The starting design was a 94-residue minibinder directed at a bacterial IstB-like ATP-binding domain-containing protein. All structures and binding effects described here were computed, not measured, and may be mistaken.

Target: MNLLIIGKTGCGKTYLACALAHKACLSGLTSKYYRLARLFEELKIAKAGGTYPNFLSQIAKIDLLILDDWGLSQPDSDQRKDLLEILDDRYQNKSTLITSQLPIAHWHEHLNDATLADAILDRVVHNSMRIELQCDDSMRKRKKSLQTKSS

Starting design: GRERFEALVERFRRAGFKPETAVLLADLMLSSDPREVLRRYVERGEITPDEAKWYGMLDWALTEPEAFASLGISPDMSDEETREAYERAQEASQ

The predicted pose of the binder on its target:
């Protein structure tokens, strides 16, 4: 089962994702954290270097894969295919944790390819737990103020 | 009791959680046996067994603030500071 953490920037999505990855490691599971944009660059390098199948195989074996900042920028055609490869290999086998500021209802539109979006979202959203972090501007400002005082 | 529960619910609401999640997490935090609380939620059909596994990990992540100190991560850090600290720890373990 996947975990989807949705909320505005500054609501603690990355902190929570990293804490869960750390807990998985303390529990004897493997975990790997990626900023999604950096994962796409690593995939591009792996293709150029002839190591793409090995990289995909390593990703497929990780117990908890974390993709941070989903929806920050639109993936291109190659990146959509890469996402599908990763998610398909992991589907119903391993857990993927995704953080996003983009509401799930907008993800199909954001993927900007109806066929690939259907396939990708069937693999990530269908069997997922969803956590929405709701922080208004006053809570966000108070959080930062407390940071300044306590540090 | 009830005052401790309401204070915990407010604490989780301040962290940004929705009301139903804040209530569940407060129940977990007050319990001497969080696994039993989660089993009851599953038996009542309020969460699935797979969701219970995630809530158990969330309970730990939210109630062990010093557990992150070994990674150089604290809850008052920015998203970018958190990413950088976690990436350093991840690289060092490889």
């Amino acid at each position: 089962m996947n975990l989807l953490i949705i909320g505005k920037t500054g609501c603690g999505k990355t902190y929570l994702a990293c804490a869960l990855a750390h807990k998985a490691c303390l529990s004897g599971l493997t975990s790997k954290y990626y900023r999604l944009a950096r994962l796409f660059e690593e995939l591009k390098i792996a293709k150029a270097g002839g190591t793409y199948p090995n990289f995909l195989s390593q990703i497929a074996k990780i117990d908890l894969l974390i993709l941070d900042d989903w929806g920050l920028s639109q993936p291109d055609s190659d990146q959509r295919k890469d996402l599908l490869e990763i998610l398909d290999d992991r589907y119903q086998n391993k857990s993927t944790l995704i953080t996003s500021q983009l509401p799930i209802a907008h993800w199909h539109e954001h993927l900007n390819d109806a066929t690939l979006a259907d396939a990708i979202l069937d693999r990530v959203v269908h069997n997922s737990m969803r956590i929405e972090l709701q922080c208004d501007d006053s809570m966000r400002k108070r959080k930062k103020s407390l940071q300044t005082k306590s540090s | 009791g009830r005052e401790r529960f309401e204070a915990l619910v407010e604490r989780f609401r301040r962290a940004g959680f929705k009301p139903e999640t804040a209530v569940l997490l407060a129940d977990l935090m007050l319990s001497s046996d969080p696994r039993e609380v989660l089993r009851r939620y599953v038996e009542r059909g309020e969460i699935t067994p797979d969701e219970a596994k995630w809530y158990g990990m969330l309970d730990w992540a939210l109630t062990e603030p010093e557990a992150f100190a070994s990674l150089g991560i604290s809850p008052d850090m920015s998203d970018e500071e958190t990413r950088e600290a976690y990436e350093r720890a991840q690289e060092a373990s490889q």

Binder helix 4 laid W54, M57 and L58 across a largely hydrophobic target surface including L3, L16, L20 and M129. Helix 5 met target Y15, A19 and H22, while helix 6 ran from target T14 to Y33 and the charged R35, R38, D68 and D69.

In trial 1, R83Y on helix 6 was predicted to impair binding. Arginine had formed salt bridges with target D68 and D69, despite lying near the positive R35. Tyrosine instead touched Y33 and R35 and hydrogen-bonded to R38. Binder E87 lost its salt bridge to R35, suggesting that the ring disturbed its neighbours.

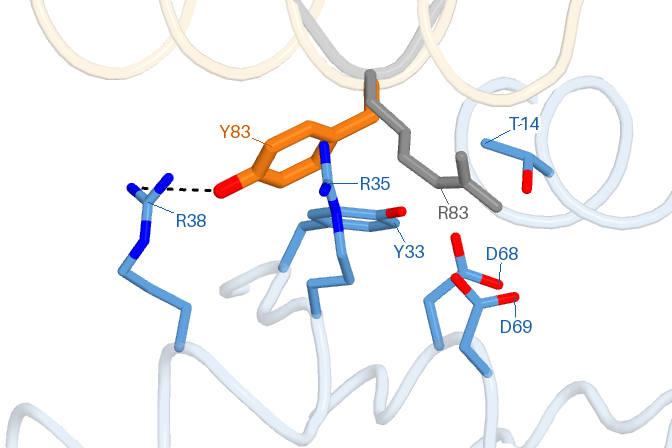
R83Y near target R35, R38, D68 and D69, with the old side chain gray, the new one orange and target residues blue. Dashes in these pictures mark polar contacts in a single prediction; the description keeps to bonds found in a majority of the models.

Trial 2, R83N, came out far behind in the prediction. The short amide hydrogen-bonded to target Y33 but gave up the contacts with R35, D68 and D69.

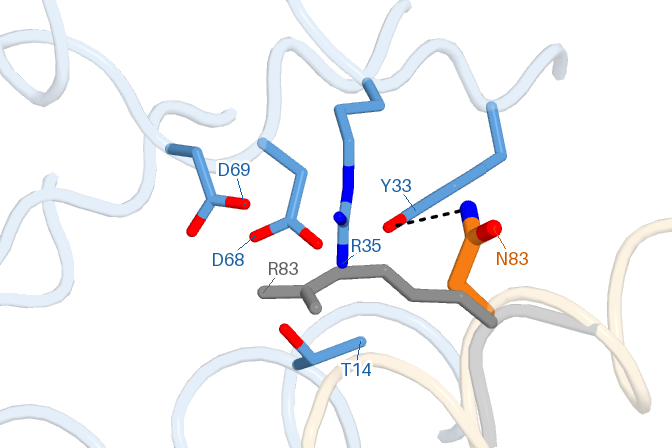
R83N with target Y33, R35, D68 and D69.

With D79Y/E80F/Q90F in trial 3, the modelled interaction became much weaker. These helix 6 positions had supplied a contact with target T14, a salt bridge to R35 and a hydrogen bond to the Y33 backbone, respectively. The aromatic variant could not be placed reliably, so its contacts were unknown.

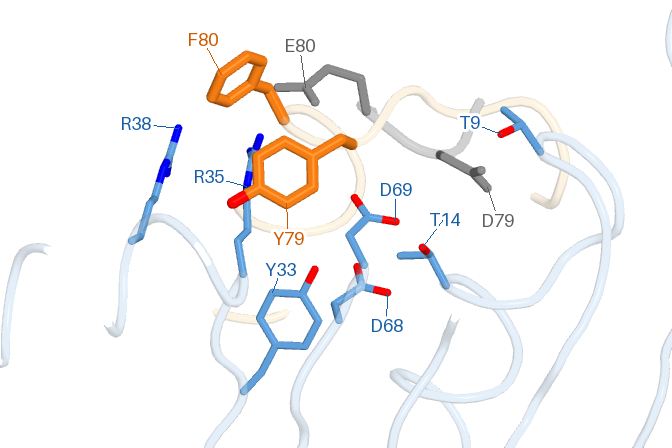
D79Y and E80F laid onto the earlier pose, near target T14 and R35.

A61I/E87Q, in trial 4, was predicted to impair binding. On helix 4, isoleucine added target L20 to alanine's contact with A19. On helix 6, glutamine lost the salt bridges to target R35 and R38, a plausible cost, although the changes were not separated.

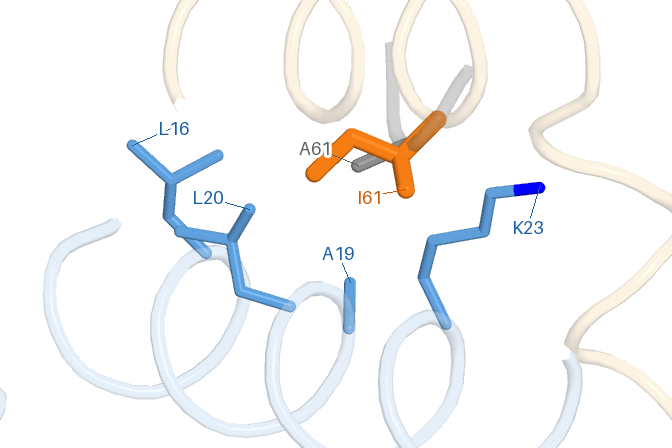
A61I with target A19 and L20.

Trial 5, E51Q on helix 4, left predicted binding about unchanged. Glutamine still touched target M1 but no longer M129, suggesting that the negative charge was dispensable beside these nonpolar residues.

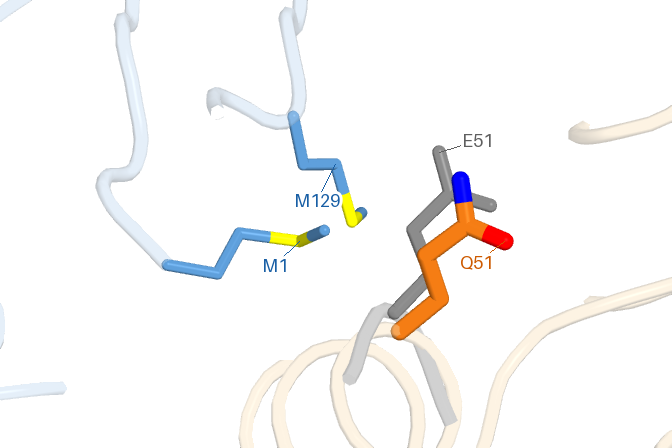
E51Q with target M1 and M129.

R83A came out level in the prediction in trial 6. Alanine rested against target Y33 and R35 without the salt bridges to D68 and D69, so losing those could not alone explain the tyrosine and asparagine results. Arginine's attractions may have been offset by repulsion from R35, and a small nonpolar group may have fitted where those polar replacements did not.

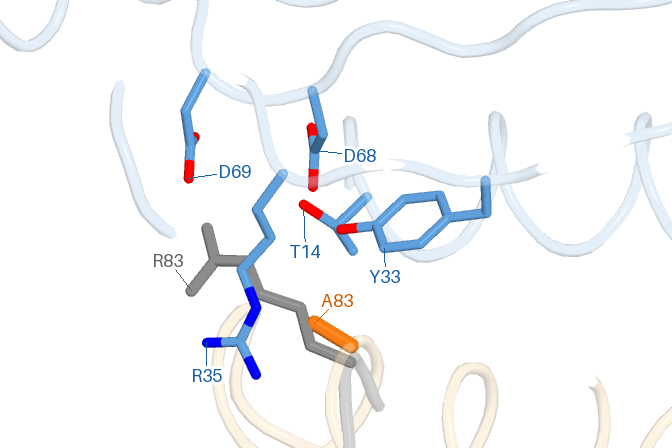
R83A with target Y33, R35, D68 and D69.

In trial 7, R14H/R83L/Y86M weakened the modelled interaction greatly. Position 14, on helix 1, lost target R142, and leucine traded arginine's salt bridges for contacts with T14 and Y33. Methionine on helix 6 kept target C18 but lost A21 and Y33, perhaps for want of a broad ring. No single change could be blamed.

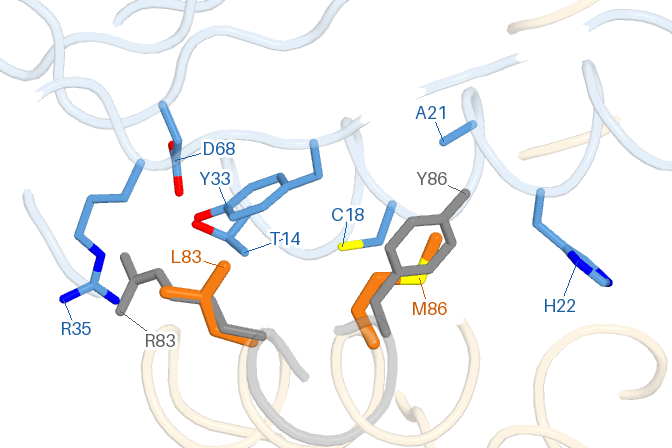
R83L and Y86M with target T14, C18, A21, Y33 and R35.

Trial 8, A67T on helix 5, made little difference to predicted binding. Alanine had only grazed target H22, and threonine merely brushed H22 and L26, consistent with a peripheral position.

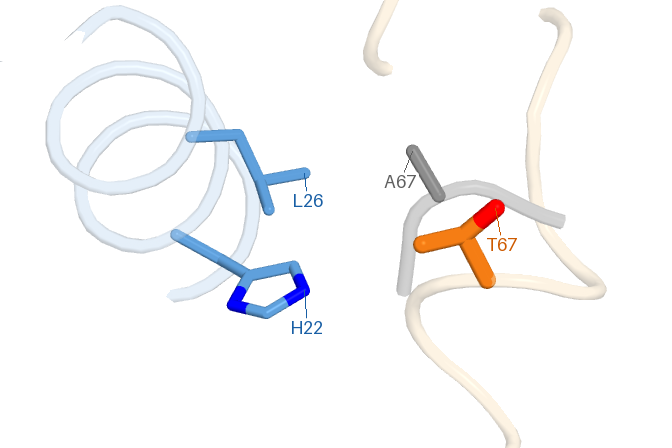
A67T with target H22 and L26.

R14Q/D50Y/E80Q came out behind in the prediction in trial 9. Tyrosine on helix 4 touched target M1, as aspartate had. The glutamines gave up the contact with target R142 and the salt bridge to R35, either of which may have mattered.

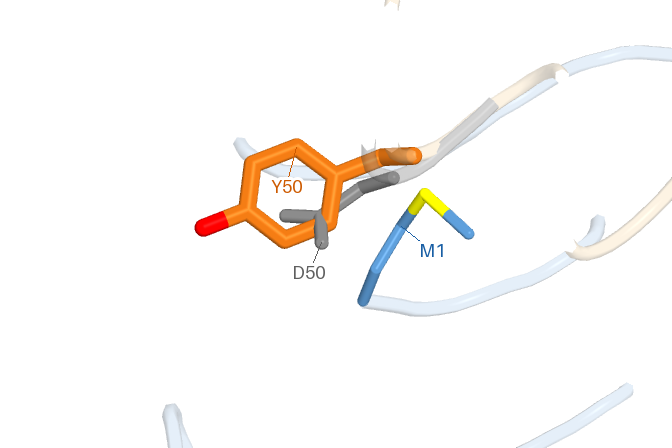
D50Y with target M1.

In trial 10, A15R/T82I was predicted to improve binding and became the running best. On helix 1, alanine had hardly reached the target, whereas R15 formed a backbone-to-backbone hydrogen bond with Q134, replacing the one from binder G16. On helix 6, isoleucine kept target T14 and C18 and added Y15, plausibly through its larger nonpolar surface. The share of each change was unresolved.

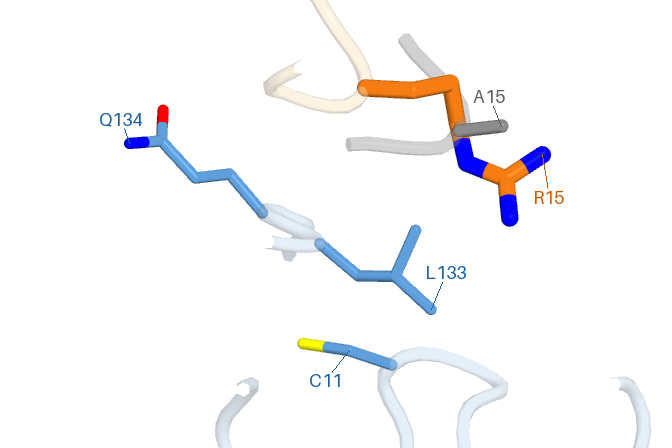
A15R with target C11, L133 and Q134, the old binder laid onto the new pose.

Trial 11 added E64I/P65M/Y86F, and the modelled interaction became far weaker. Loop residues 64 and 65 had made no stable target contact, while Y86 had lain against target C18, A21 and Y33. With no dependable placement for the variant, the missing hydroxyl and an altered loop shape both remained possible causes.

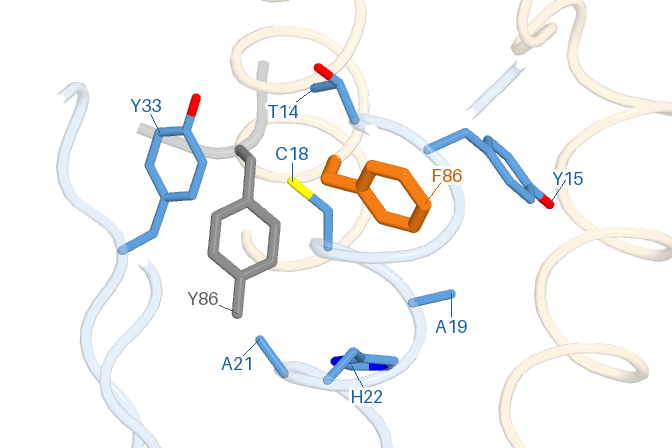
Y86F laid onto the earlier pose, near target C18, A21 and Y33.

E64Q/S74M/E84Y, in trial 12, roughly tied with the running best in the prediction. Position 64 stayed clear of the target, loop position 74 still skimmed target Y15, and position 84 on helix 6 still skimmed R35. The added bulk apparently found little to grip.

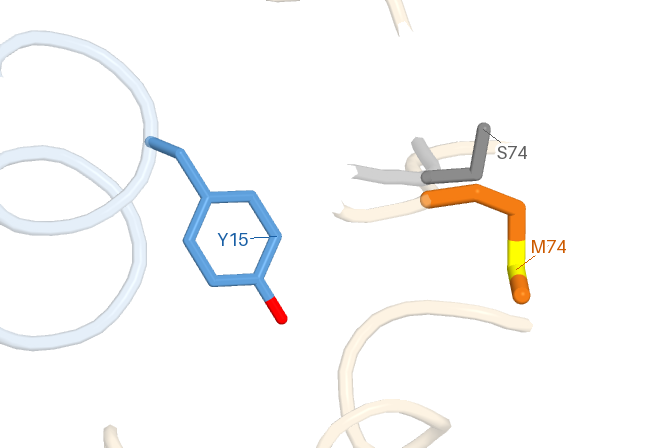
S74M with target Y15.

In trial 13, R15W/M57Y/R83D was predicted to impair binding severely, and the binder shifted. Tryptophan touched target L133, but the Q134 hydrogen bond disappeared. Tyrosine on helix 4 lost target L20. Aspartate held no stable contact, possibly because target D68 and D69 disfavored another negative charge.

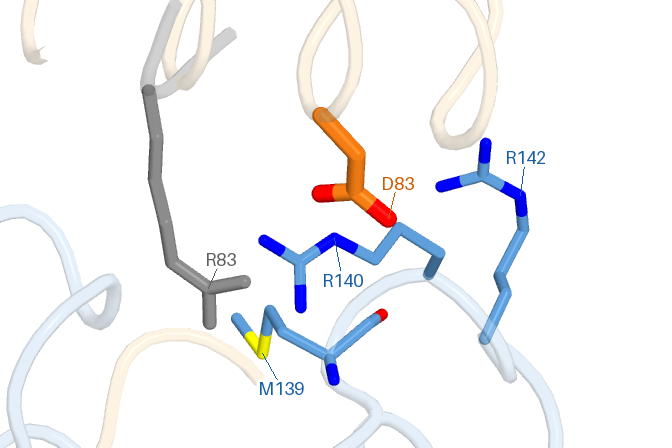
R83D with target M139, R140 and R142, the old binder laid onto the new pose.

Trial 14, E51L/F68I/D79N, came out ahead in the prediction and was carried forward. Leucine kept target M1 and M129, probably suiting them better than a carboxylate, and binder L58 gained M129. Isoleucine on helix 5 retained the contacts F68 made in the running best, with target Y15, C18, A19 and H22. Asparagine lost aspartate's hydrogen bond to the target G10 backbone.

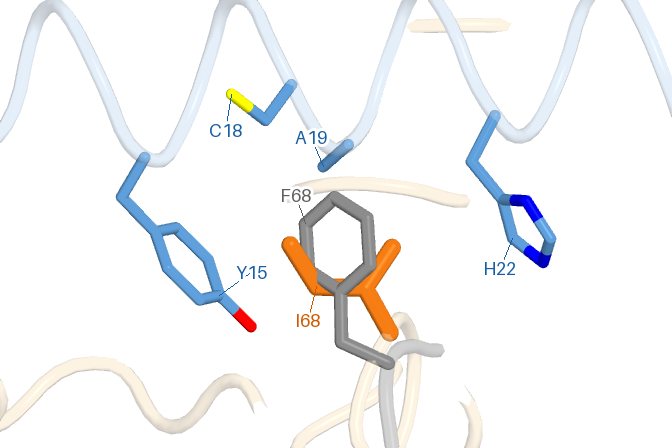
F68I with target Y15, C18, A19 and H22.

The reversion N79D, in trial 15, strengthened the modelled interaction and gave a new running best. Aspartate restored the G10 hydrogen bond and a firm contact with target T14, probably because a carboxylate accepts backbone hydrogen bonds better than an amide. Binder R83 also no longer lay close to target R35. The previous gain therefore likely came from E51L, F68I or both.

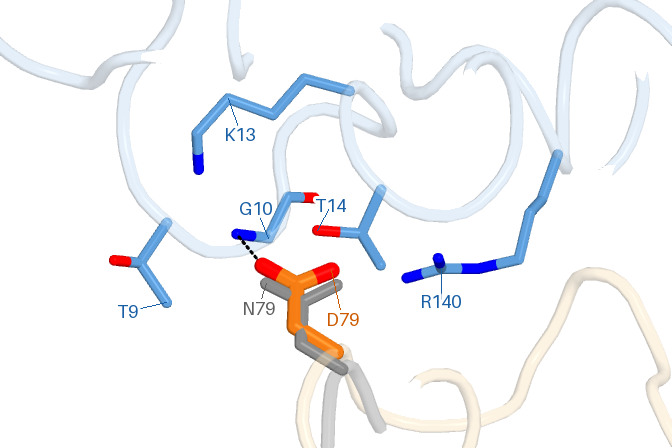
N79D with target T9, G10, K13 and T14.

With F17N/M57F/L71M in trial 16, the design fell far behind in the prediction and shifted position. Loop residue 17 lost its hydrophobic contacts with target I131 and L133, and binder R15 lost its hydrogen bonds to C11 and Q134. Methionine on helix 5 kept target H22. Like tyrosine earlier, F57 lost target L20, hinting that a rigid ring fitted poorly there, though neither was tested alone.

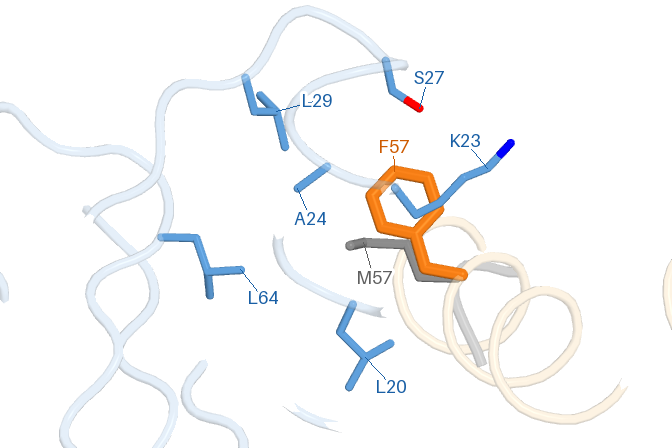
M57F with target L20, K23, A24 and S27.

Trial 17, M29W/P65Q/A67W, was predicted to weaken binding sharply. Previously out of contact, W29 on helix 2 reached target L146, Q147 and K149, and Q65 brushed Q147 and T148. W67 settled against target Y15, A19 and H22 while binder I68 lost C18 and H22, suggesting that the indole crowded its neighbour.

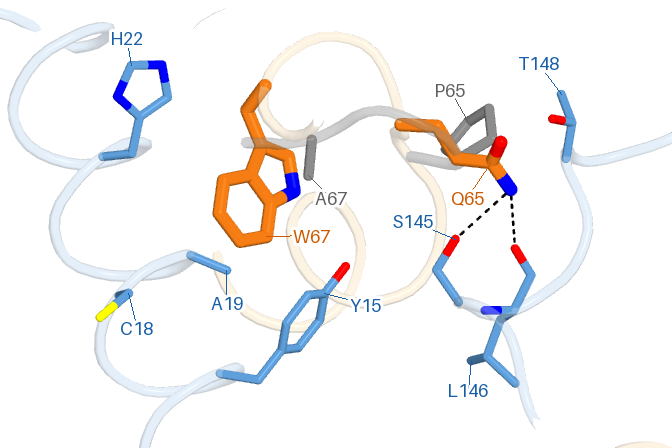
A67W and P65Q with target Y15, A19, H22 and T148.

The best design overall was that of trial 15, carrying A15R/E51L/F68I/T82I. It came out far ahead of the start in the prediction, with a confidently modelled interface.

Final design: GRERFEALVERFRRRGFKPETAVLLADLMLSSDPREVLRRYVERGEITPDLAKWYGMLDWALTEPEAIASLGISPDMSDEEIREAYERAQEASQ

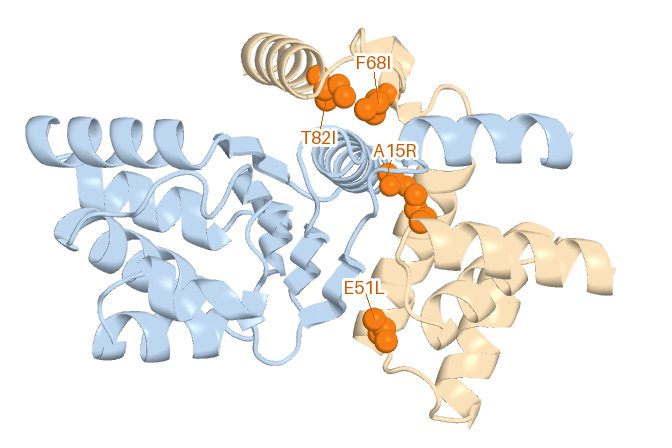
The final complex, with the target pale blue, the binder pale orange and side chains differing from the start as orange spheres.

For this target, the predictions favored a nonpolar helix 4 face, with binder L51, W54, M57 and L58 covering target M1, L3, L16, L20 and M129, and F17 nearby against I131 and L133. Binder I68 and I82 supplied branched hydrophobic groups around target Y15 and C18, and Y86 a ring spanning C18 and Y33. Of the polar positions, aspartate at 79, facing the target G10 backbone, had the most direct support. The favored design also kept glutamates at 80 and 87 for the target's R35/R38 patch, Q90 at the Y33 backbone, and R15 at the C11 and Q134 backbones. Position 83 accepted arginine or alanine, whereas tyrosine and asparagine were disfavored. On the weaker evidence of combined changes, the predictions also argued against neutralizing E80 or E87, replacing F17 or Y86, and placing aromatic rings at 57 or 67.